# Recognizing a helical surface of RecX

An exposed nonpolar patch ringed by charged and polar side chains poses a double problem for a binder, which must cover the patch while compensating the polar groups it takes from water. The site studied here, on the regulatory protein RecX from Flavobacteriales, is such a surface.

Target sequence: MKNENFTINEIEQKLKRYCSYQDRCHNEVEKKLKEFDLIEEAKNKILFNLINENYLNESRFSENFVRGKFKIKNWGKIKIVQELKSRNISDINIKRGLMEIDEVEYKNKLENIFIKKLSSLENQSVINKKKKIFSYLSYRGWETNLIYEKINKIQ

Starting minibinder, 91 residues: PSKERVEADLTIFENNYQLIKRVLKRGSKGMRSLMKEALDYFTKAKDQFKKDYDELVAEGTKDKELLKELKDAVKNAKEIIKAIKEYLKNN

Backbone model:
């Protein structure tokens, strides 16, 4: 069993690597810091240093989060905002993150997802198609009015 | 000053402002060393943002949002400097 005491400087270096591996939010860094036996001032000094040296930047985190969830996971803005809020990202940083989404690209992605999902439901009633597509897109955080614009055209 | 450097500094400022504001709200004892470092940071940031604001105005910048962010940052820096000094006096 490993039983190690790290200096404050060693812990700070570990957190710099943690933040360099991937952009982190404050909550992730605070959770990582709890793994070490640190008094409150030492934790806050490490956070302060990480911010000052630009290892921890919640604006950059938000931008990367929005870009990744939109591009890779096909999330709509509602789910992206909910997840950023659950990570205690400020309203200003959420707004900055959402600016990573081009509005034309946003609507085009919804259209492409809609067409793909609709094609997978060929043998189902119009009512069932509408229900399944609404549930699918709503769960992924697409706006209700945009979803209805698509499903109301199903014959 | 470059818009890019000013925007980067404002982002760092906002993150530090929220961190220190949270620490001050908790009222925890034993934060003197952190508060001395924060005081130095906020004093320097305030002076730099005042300079950045004046230089951008003199250059005729049309970015009203950036000028507003700088003005708000200076106001917030003055507020938190006062709070930090009060903490250091009382702790």
């Amino acid at each position: 069993m490993k039983n190690e005491n790290f200096t404050i400087n060693e812990i700070e270096q570990k957190l710099k690597r943690y933040c360099s591996y991937q952009d982190r939010c404050h909550n992730e860094v605070e959770k990582k810091l709890k793994e070490f036996d640190l008094i409150e001032e030492a934790k806050n000094k490490i956070l302060f240093n990480l911010i000052n040296e630009n290892y921890l930047n919640e604006s950059r985190f938000s931008e990367n989060f929005v870009r990744g969830k939109f591009k890779i996971k096909n999330w709509g803005k509602i789910k992206i905002v909910q997840e950023l809020k659950s990570r205690n990202i400020s309203d200003i940083n959420i707004k900055r993150g959402l600016m990573e989404i081009d509005e034309v690209e946003y609507k085009n992605k919804l259209e492409n997802i809609f067409i793909k999902k609709l094609s997978s439901l060929e043998n189902q009633s119009v009512i069932n198609k509408k229900k399944k597509i609404f549930s699918y897109l709503s769960y992924r955080g697409w706006e209700t009015n945009l979803i209805y614009e698509k499903i109301n055209k199903i014959q | 000053p470059s818009k890019e450097r000013v925007e980067a500094d404002l982002t760092i400022f906002e993150n530090n402002y929220q961190l220190i504001k949270r620490v001050l709200k908790r009222g925890s004892k034993g934060m003197r060393s952190l508060m001395k470092e924060a005081l130095d940071y906020f004093t320097k940031a305030k002076d730099q943002f005042k300079k950045d604001y004046d230089e951008l105005v003199a250059e005729g910048t049309k970015d009203k949002e950036l000028l507003k962010e700088l003005k708000d940052a200076v106001k917030n820096a003055k507020e938190i400097i006062k709070a930090i000094k009060e903490y250091l006096k009382n702790n």

Initially, the binder's first helix lay across target Leu47, Phe48 and Ile51. Its second helix met target Glu41, Lys45 and Phe48, and its third reached Arg96. All structures were computed, and changes in binding reflect how a predictive model rated each interface, not measurements. Each variant carried one substitution and was compared with the parent, the best design up to that point.

## 1. Leu19→Ala

Leu19, in the binder's first helix, rested against target Leu47, Phe48 and Ile51. With alanine there, predicted affinity was lower, and the parent was retained. The methyl group only grazed target His26, Leu47 and Ile51. Although binder Gln18 and Arg22 found new contacts, these apparently could not make up for leaving the nonpolar patch poorly covered.

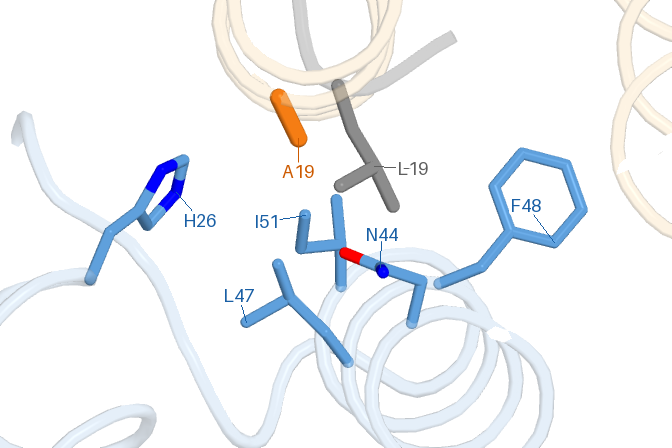
Leu19→Ala near target Leu47, Phe48 and Ile51, with the old side chain gray, the new one orange and target residues blue. Dashes in these pictures mark polar contacts in a single prediction; the text counts only contacts that most of the models share.

## 2. Lys25→Ala

Binder Lys25, also in the first helix, had no persistent contact with RecX. Predicted affinity was essentially unchanged, and the substitution was not kept. Alanine made no steady contact either, suggesting that this position lay outside the recognition surface.

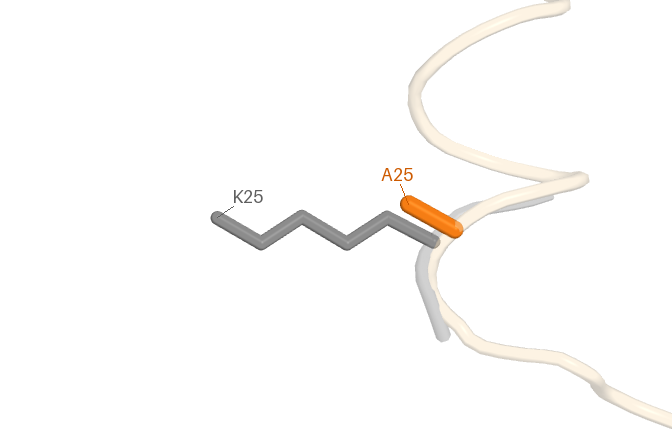
Lys25→Ala, with no target residue near enough to be drawn.

## 3. Thr11→Ala

Thr11 of the first helix lightly brushed target Asn57, Ser59 and Arg96. Alanine was computed to be favorable, and this variant became the parent. The local contacts remained faint, but further along the helix binder Glu14 gained a hydrogen bond to target Ser90, Arg22 settled against target His26, and Arg26 paired with target Glu30. Alanine suits a helix better than β-branched threonine does, so the benefit may have come from a better-seated helix.

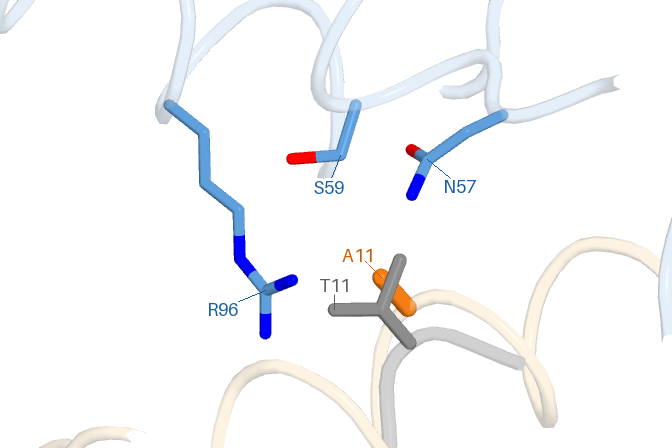
Thr11→Ala beside target Asn57, Ser59 and Arg96.

## 4. Arg32→Phe

Arg32, at the start of the binder's second helix, hydrogen-bonded to target Glu41 through its backbone. Phenylalanine was computed to be neutral and was not adopted. The bond survived, as might be expected of an interaction that did not use the side chain.

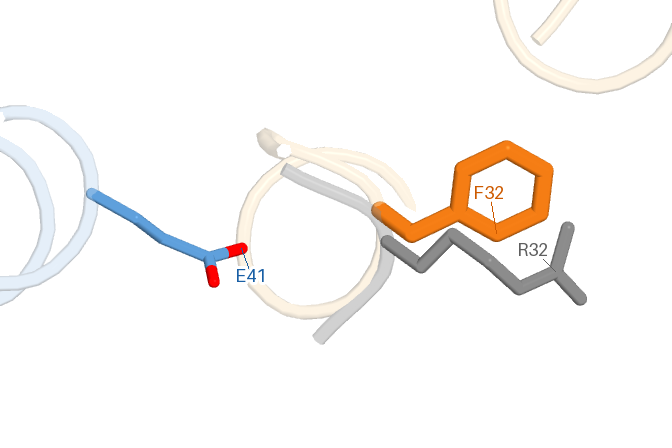
Arg32→Phe beside target Glu41.

## 5. Ala11→Gly

Binder Ala11 made only glancing contact with target Asn57, Ser59 and Arg96. Removing its methyl group was predicted to destabilize the complex, so alanine stayed. Glycine brushed only target Ser59, and the salt bridge from binder Arg26 to target Glu30 disappeared. Since little direct contact had been available to lose, glycine's tendency to loosen helices was a plausible cause.

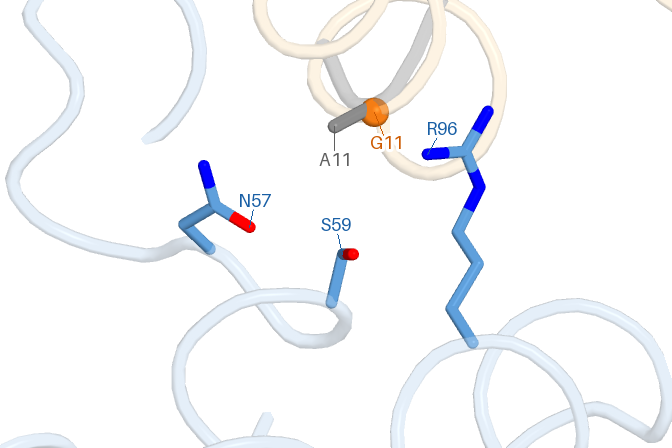
Ala11→Gly near target Asn57, Ser59 and Arg96.

## 6. Ser33→Asn

In the second helix, binder Ser33 formed a backbone hydrogen bond to target Glu41 and a further hydrogen bond to Lys45. Asparagine left predicted affinity about level, and the parent stood. The backbone bond persisted, but the bond to Lys45 was lost, as was binder Leu34's packing against that lysine. New contacts elsewhere, including a hydrogen bond from binder Asn15 to target His26, may have compensated.

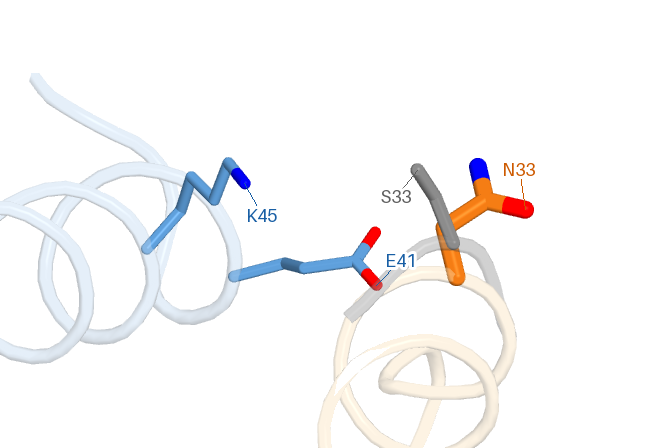
Ser33→Asn beside target Glu41 and Lys45.

## 7. Ser33→Lys

The same serine, bonded to target Glu41 and Lys45, was next exchanged for a long, cationic side chain. The computed effect was negligible, and serine remained. Lysine, like asparagine, kept only the backbone bond, and binder Asn15 again reached target His26. Together these variants suggested that the backbone at position 33 mattered more than its side chain.

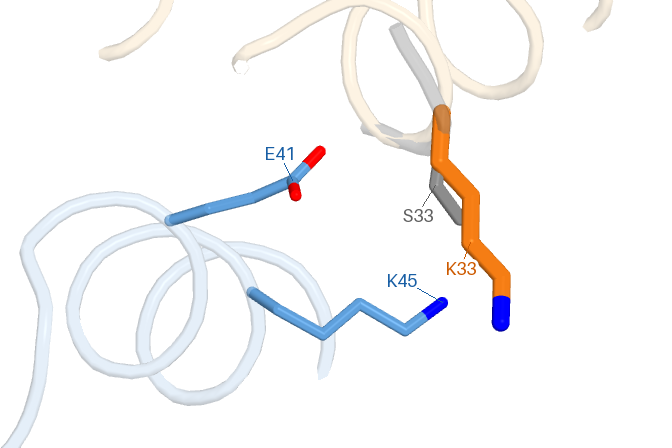
Ser33→Lys beside target Glu41 and Lys45.

## 8. Asn15→Asp

Asn15, in the binder's first helix, lay against target Ile51 and hydrogen-bonded to the backbone of Leu56. Predicted affinity was higher with aspartate, which was carried forward in the new parent. Asp15 formed hydrogen bonds to target His26 and the backbone of Glu58, and packed against His26, Ile51, Asn57 and Glu58. Binder Arg22 also gained a salt bridge to target Glu30.

Asparagine had reached His26 in variants 6 and 7 without a net predicted gain, so the carboxylate itself probably mattered. As a strong hydrogen-bond acceptor, it may have gained enough from the histidine and the backbone to outweigh the nearby negative charge of Glu58.

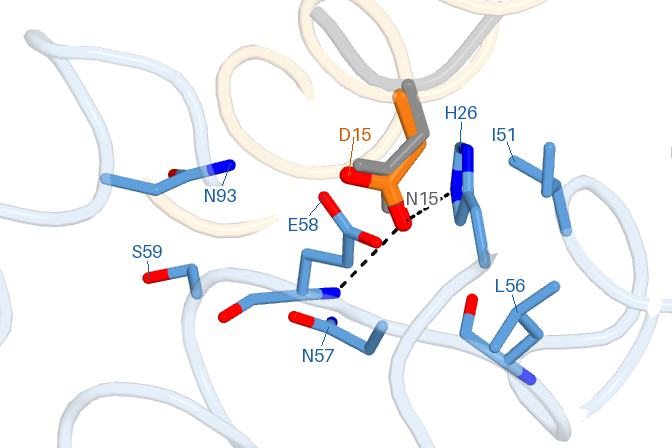
Asn15→Asp among target His26, Ile51, Leu56, Asn57 and Glu58.

## 9. Met31→Leu

Met31, in the loop between the binder's first two helices, leaned on target Glu40 and Glu41. Leucine made no appreciable difference to predicted affinity and was not retained. It touched the same glutamates, implying that the contact required neither methionine's sulfur nor its exact shape.

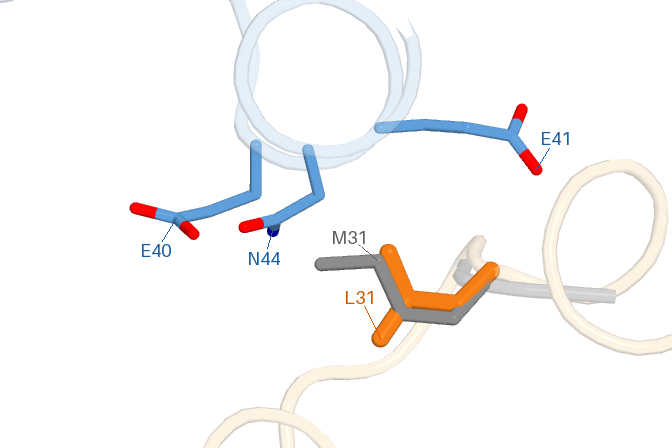
Met31→Leu near target Glu40, Glu41 and Asn44.

## 10. Arg26→Tyr

Binder Arg26, late in the first helix, formed a salt bridge with target Glu30. Tyrosine was computed to be unfavorable, and arginine was kept. The ring found no lasting partner, while binder Glu14 lost its contacts with target Ser90 and Ile92. The ion pair had probably helped hold the helix in position, a role that a neutral ring could not fill.

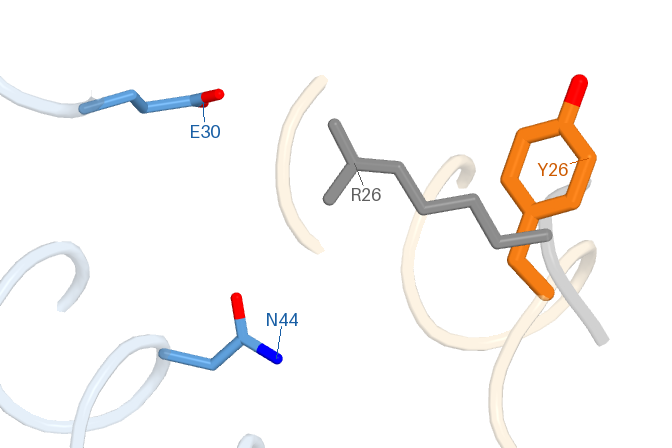
Arg26→Tyr near target Glu30 and Asn44.

## 11. Glu69→Gln

Glu69 reached from the binder's third helix to form a salt bridge with target Arg96. The amide gave about the same predicted affinity, leaving the parent in place. Gln69 hydrogen-bonded to the same arginine, so a neutral polar partner seemed sufficient here.

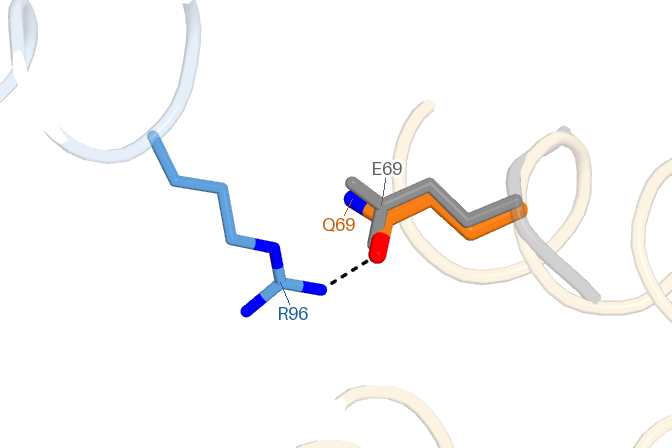
Glu69→Gln beside target Arg96.

## 12. Glu37→Arg

Glu37, in the binder's second helix, was ion-paired with target Lys45. Reversing the charge was predicted to destabilize the complex, and the variant was set aside. Arg37 lay against target Phe48 and hydrogen-bonded to Asn49, while binder Leu34 lost its packing on target Glu41. The new contacts apparently did not repay the loss of a counterion for Lys45.

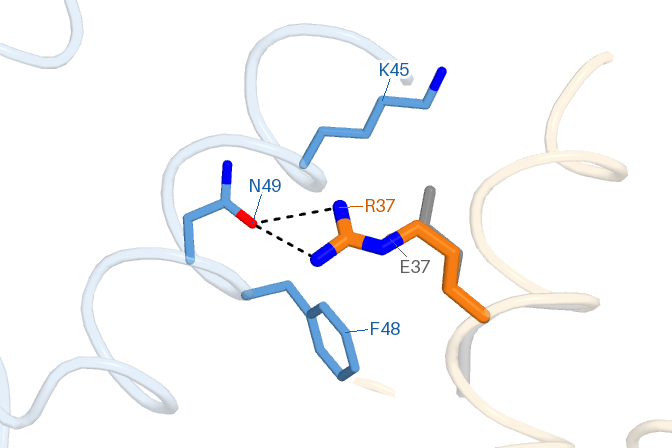
Glu37→Arg near target Lys45, Phe48 and Asn49.

## 13. Asp15→Lys

Binder Asp15 hydrogen-bonded to target His26 and the Glu58 backbone while lying close to the Glu58 carboxylate. With lysine, predicted affinity was far lower, and aspartate stayed. Lys15 did form a salt bridge with Glu58 and touched Ile51, but both hydrogen bonds were gone. Binder Glu14 and Gln18 also lost contact with target Ser90. The site seemed to need a compact acceptor, and pairing with the neighboring charge was a poor replacement.

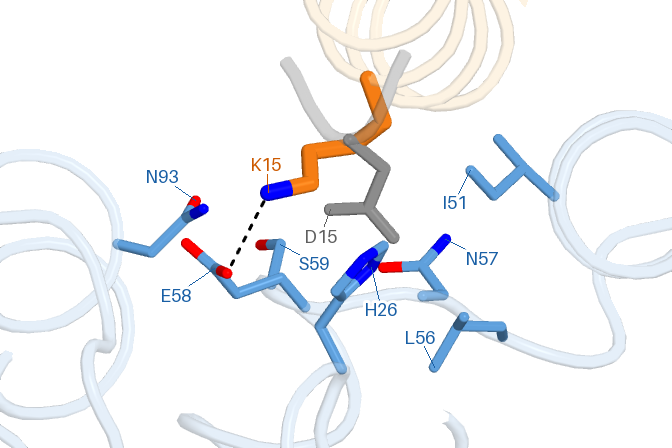
Asp15→Lys among target His26, Ile51, Asn57 and Glu58.

## 14. Tyr41→Glu

Tyr41 of the binder's second helix packed against target Phe48. Glutamate was computed to be strongly unfavorable and was rejected. The model could not place this variant on RecX with confidence, so no new contacts could be assigned. Exchanging an aromatic ring for a charge beside the nonpolar patch probably sacrificed packing and added a desolvation cost.

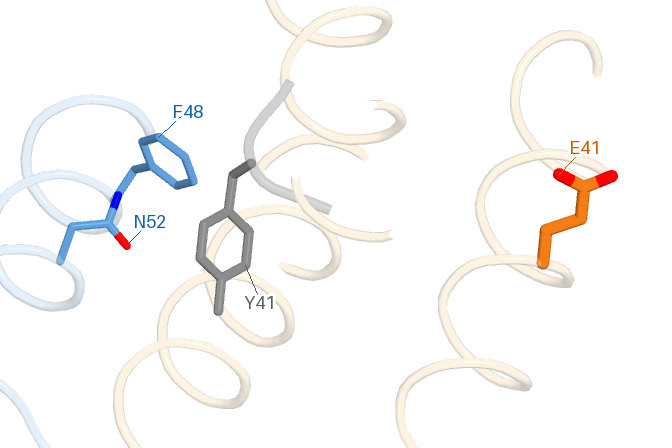
Tyr41→Glu laid onto the parent's pose, near target Phe48 and Asn52.

## 15. Met31→Gln

Binder Met31, resting on target Glu40 and Glu41, was replaced this time by a polar residue. Predicted affinity scarcely moved, and methionine remained. Gln31 kept contact with Glu41 and traded the Glu40 contact for a hydrogen bond to target Asn44. This loop position thus appeared to accept polar and nonpolar side chains of similar size.

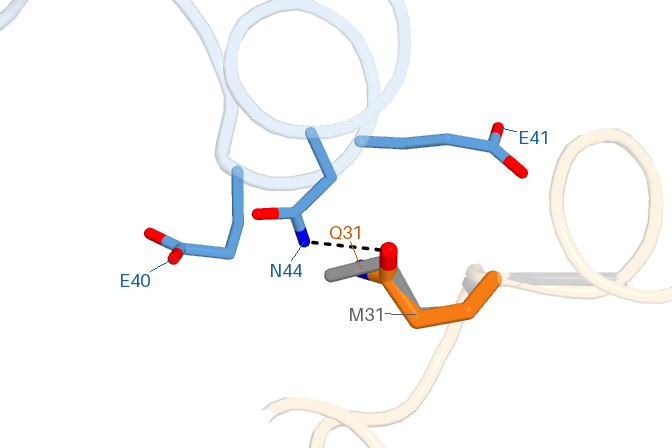
Met31→Gln near target Glu40, Glu41 and Asn44.

## 16. Ala11→Ile

In the parent, binder Ala11 just skimmed target Asn57 and Ser59. The bulkier isoleucine was computed to be neutral and was not carried forward. It packed against target Ser59 and Arg96, while binder Asp15 lost contact with target Asn57. The added packing may have offset that loss and isoleucine's weaker preference for a helix.

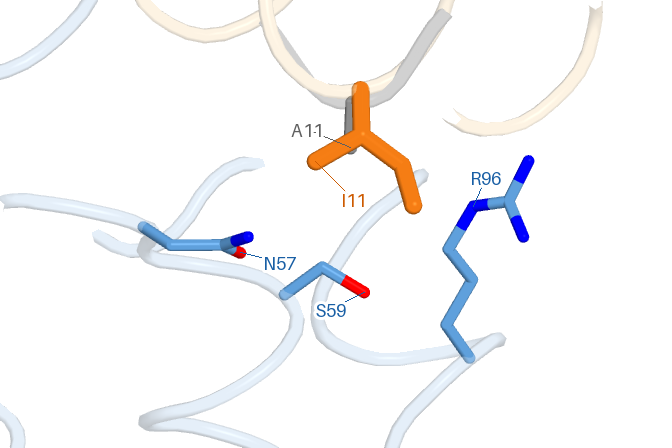
Ala11→Ile beside target Asn57, Ser59 and Arg96.

## 17. Glu37→Ile

Binder Glu37, the salt-bridge partner of target Lys45, was exchanged here for a hydrocarbon side chain. Predicted affinity was lower, so the parent was unchanged. Ile37 packed against target Phe48, but binder Glu14 and Gln18 lost their hold on target Ser90. Arginine and isoleucine had both given up Lys45 for Phe48, which pointed to the ion pair as the more valuable interaction.

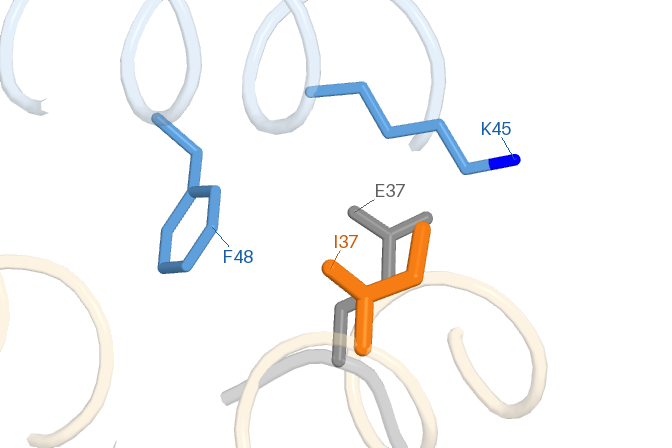
Glu37→Ile near target Lys45 and Phe48.

## 18. Ala38→Gln

Ala38, in the second helix, made only marginal contact with target Phe48. Glutamine was predicted to destabilize the complex and was not kept. It packed against Phe48, yet binder Ser33 and Leu34 both lost contact with target Lys45. The longer side chain may have nudged the helix away from its neighboring partners.

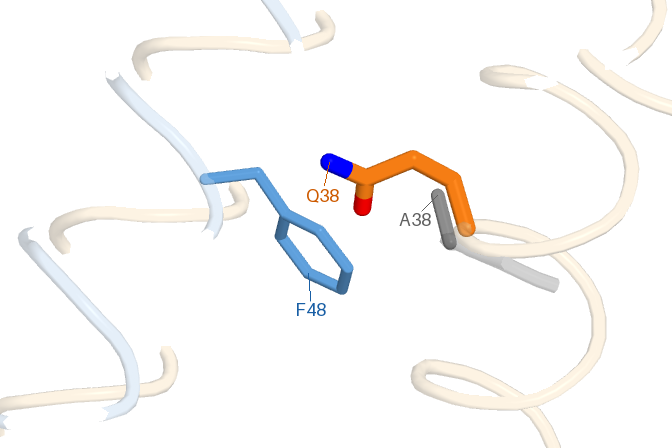
Ala38→Gln beside target Phe48.

## The resulting design

The best design was variant 8, which combined Thr11→Ala with Asn15→Asp. Its interface was modelled with confidence, and its predicted affinity was far higher than that of the starting binder.

Final sequence: PSKERVEADLAIFEDNYQLIKRVLKRGSKGMRSLMKEALDYFTKAKDQFKKDYDELVAEGTKDKELLKELKDAVKNAKEIIKAIKEYLKNN

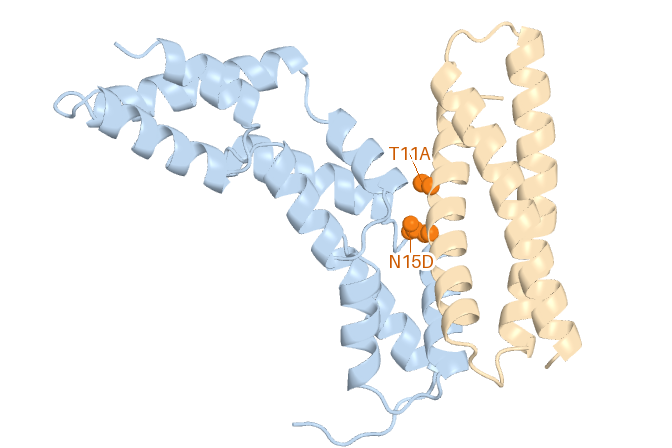
The final complex, with the target pale blue, the binder pale orange and the side chains that differ from the start as orange spheres.

## What the site asks of a binder

The predictions favored covering the target's nonpolar patch with substantial side chains: binder Leu19 over Leu47, Phe48 and Ile51, and Tyr41 against Phe48. Binder Asn16 and Leu34 also lay on this patch, but were not varied.

Around the patch, they favored a short carboxylate at binder position 15 for target His26 and the Glu58 backbone, arginine at 26 for target Glu30, and glutamate at 37 for target Lys45. Alanine served well at 11 and 38, although isoleucine was tolerated at 11. Binder positions 25, 31, 32, 33 and 69 accepted every substitution tried.

The predictions argued against shrinking Leu19, introducing glycine at 11, placing lysine at 15 or glutamate at 41, and enlarging Ala38 to glutamine. They also disfavored giving up the ion pairs at 26 and 37, even when the replacement at 37 gained contact with target Phe48.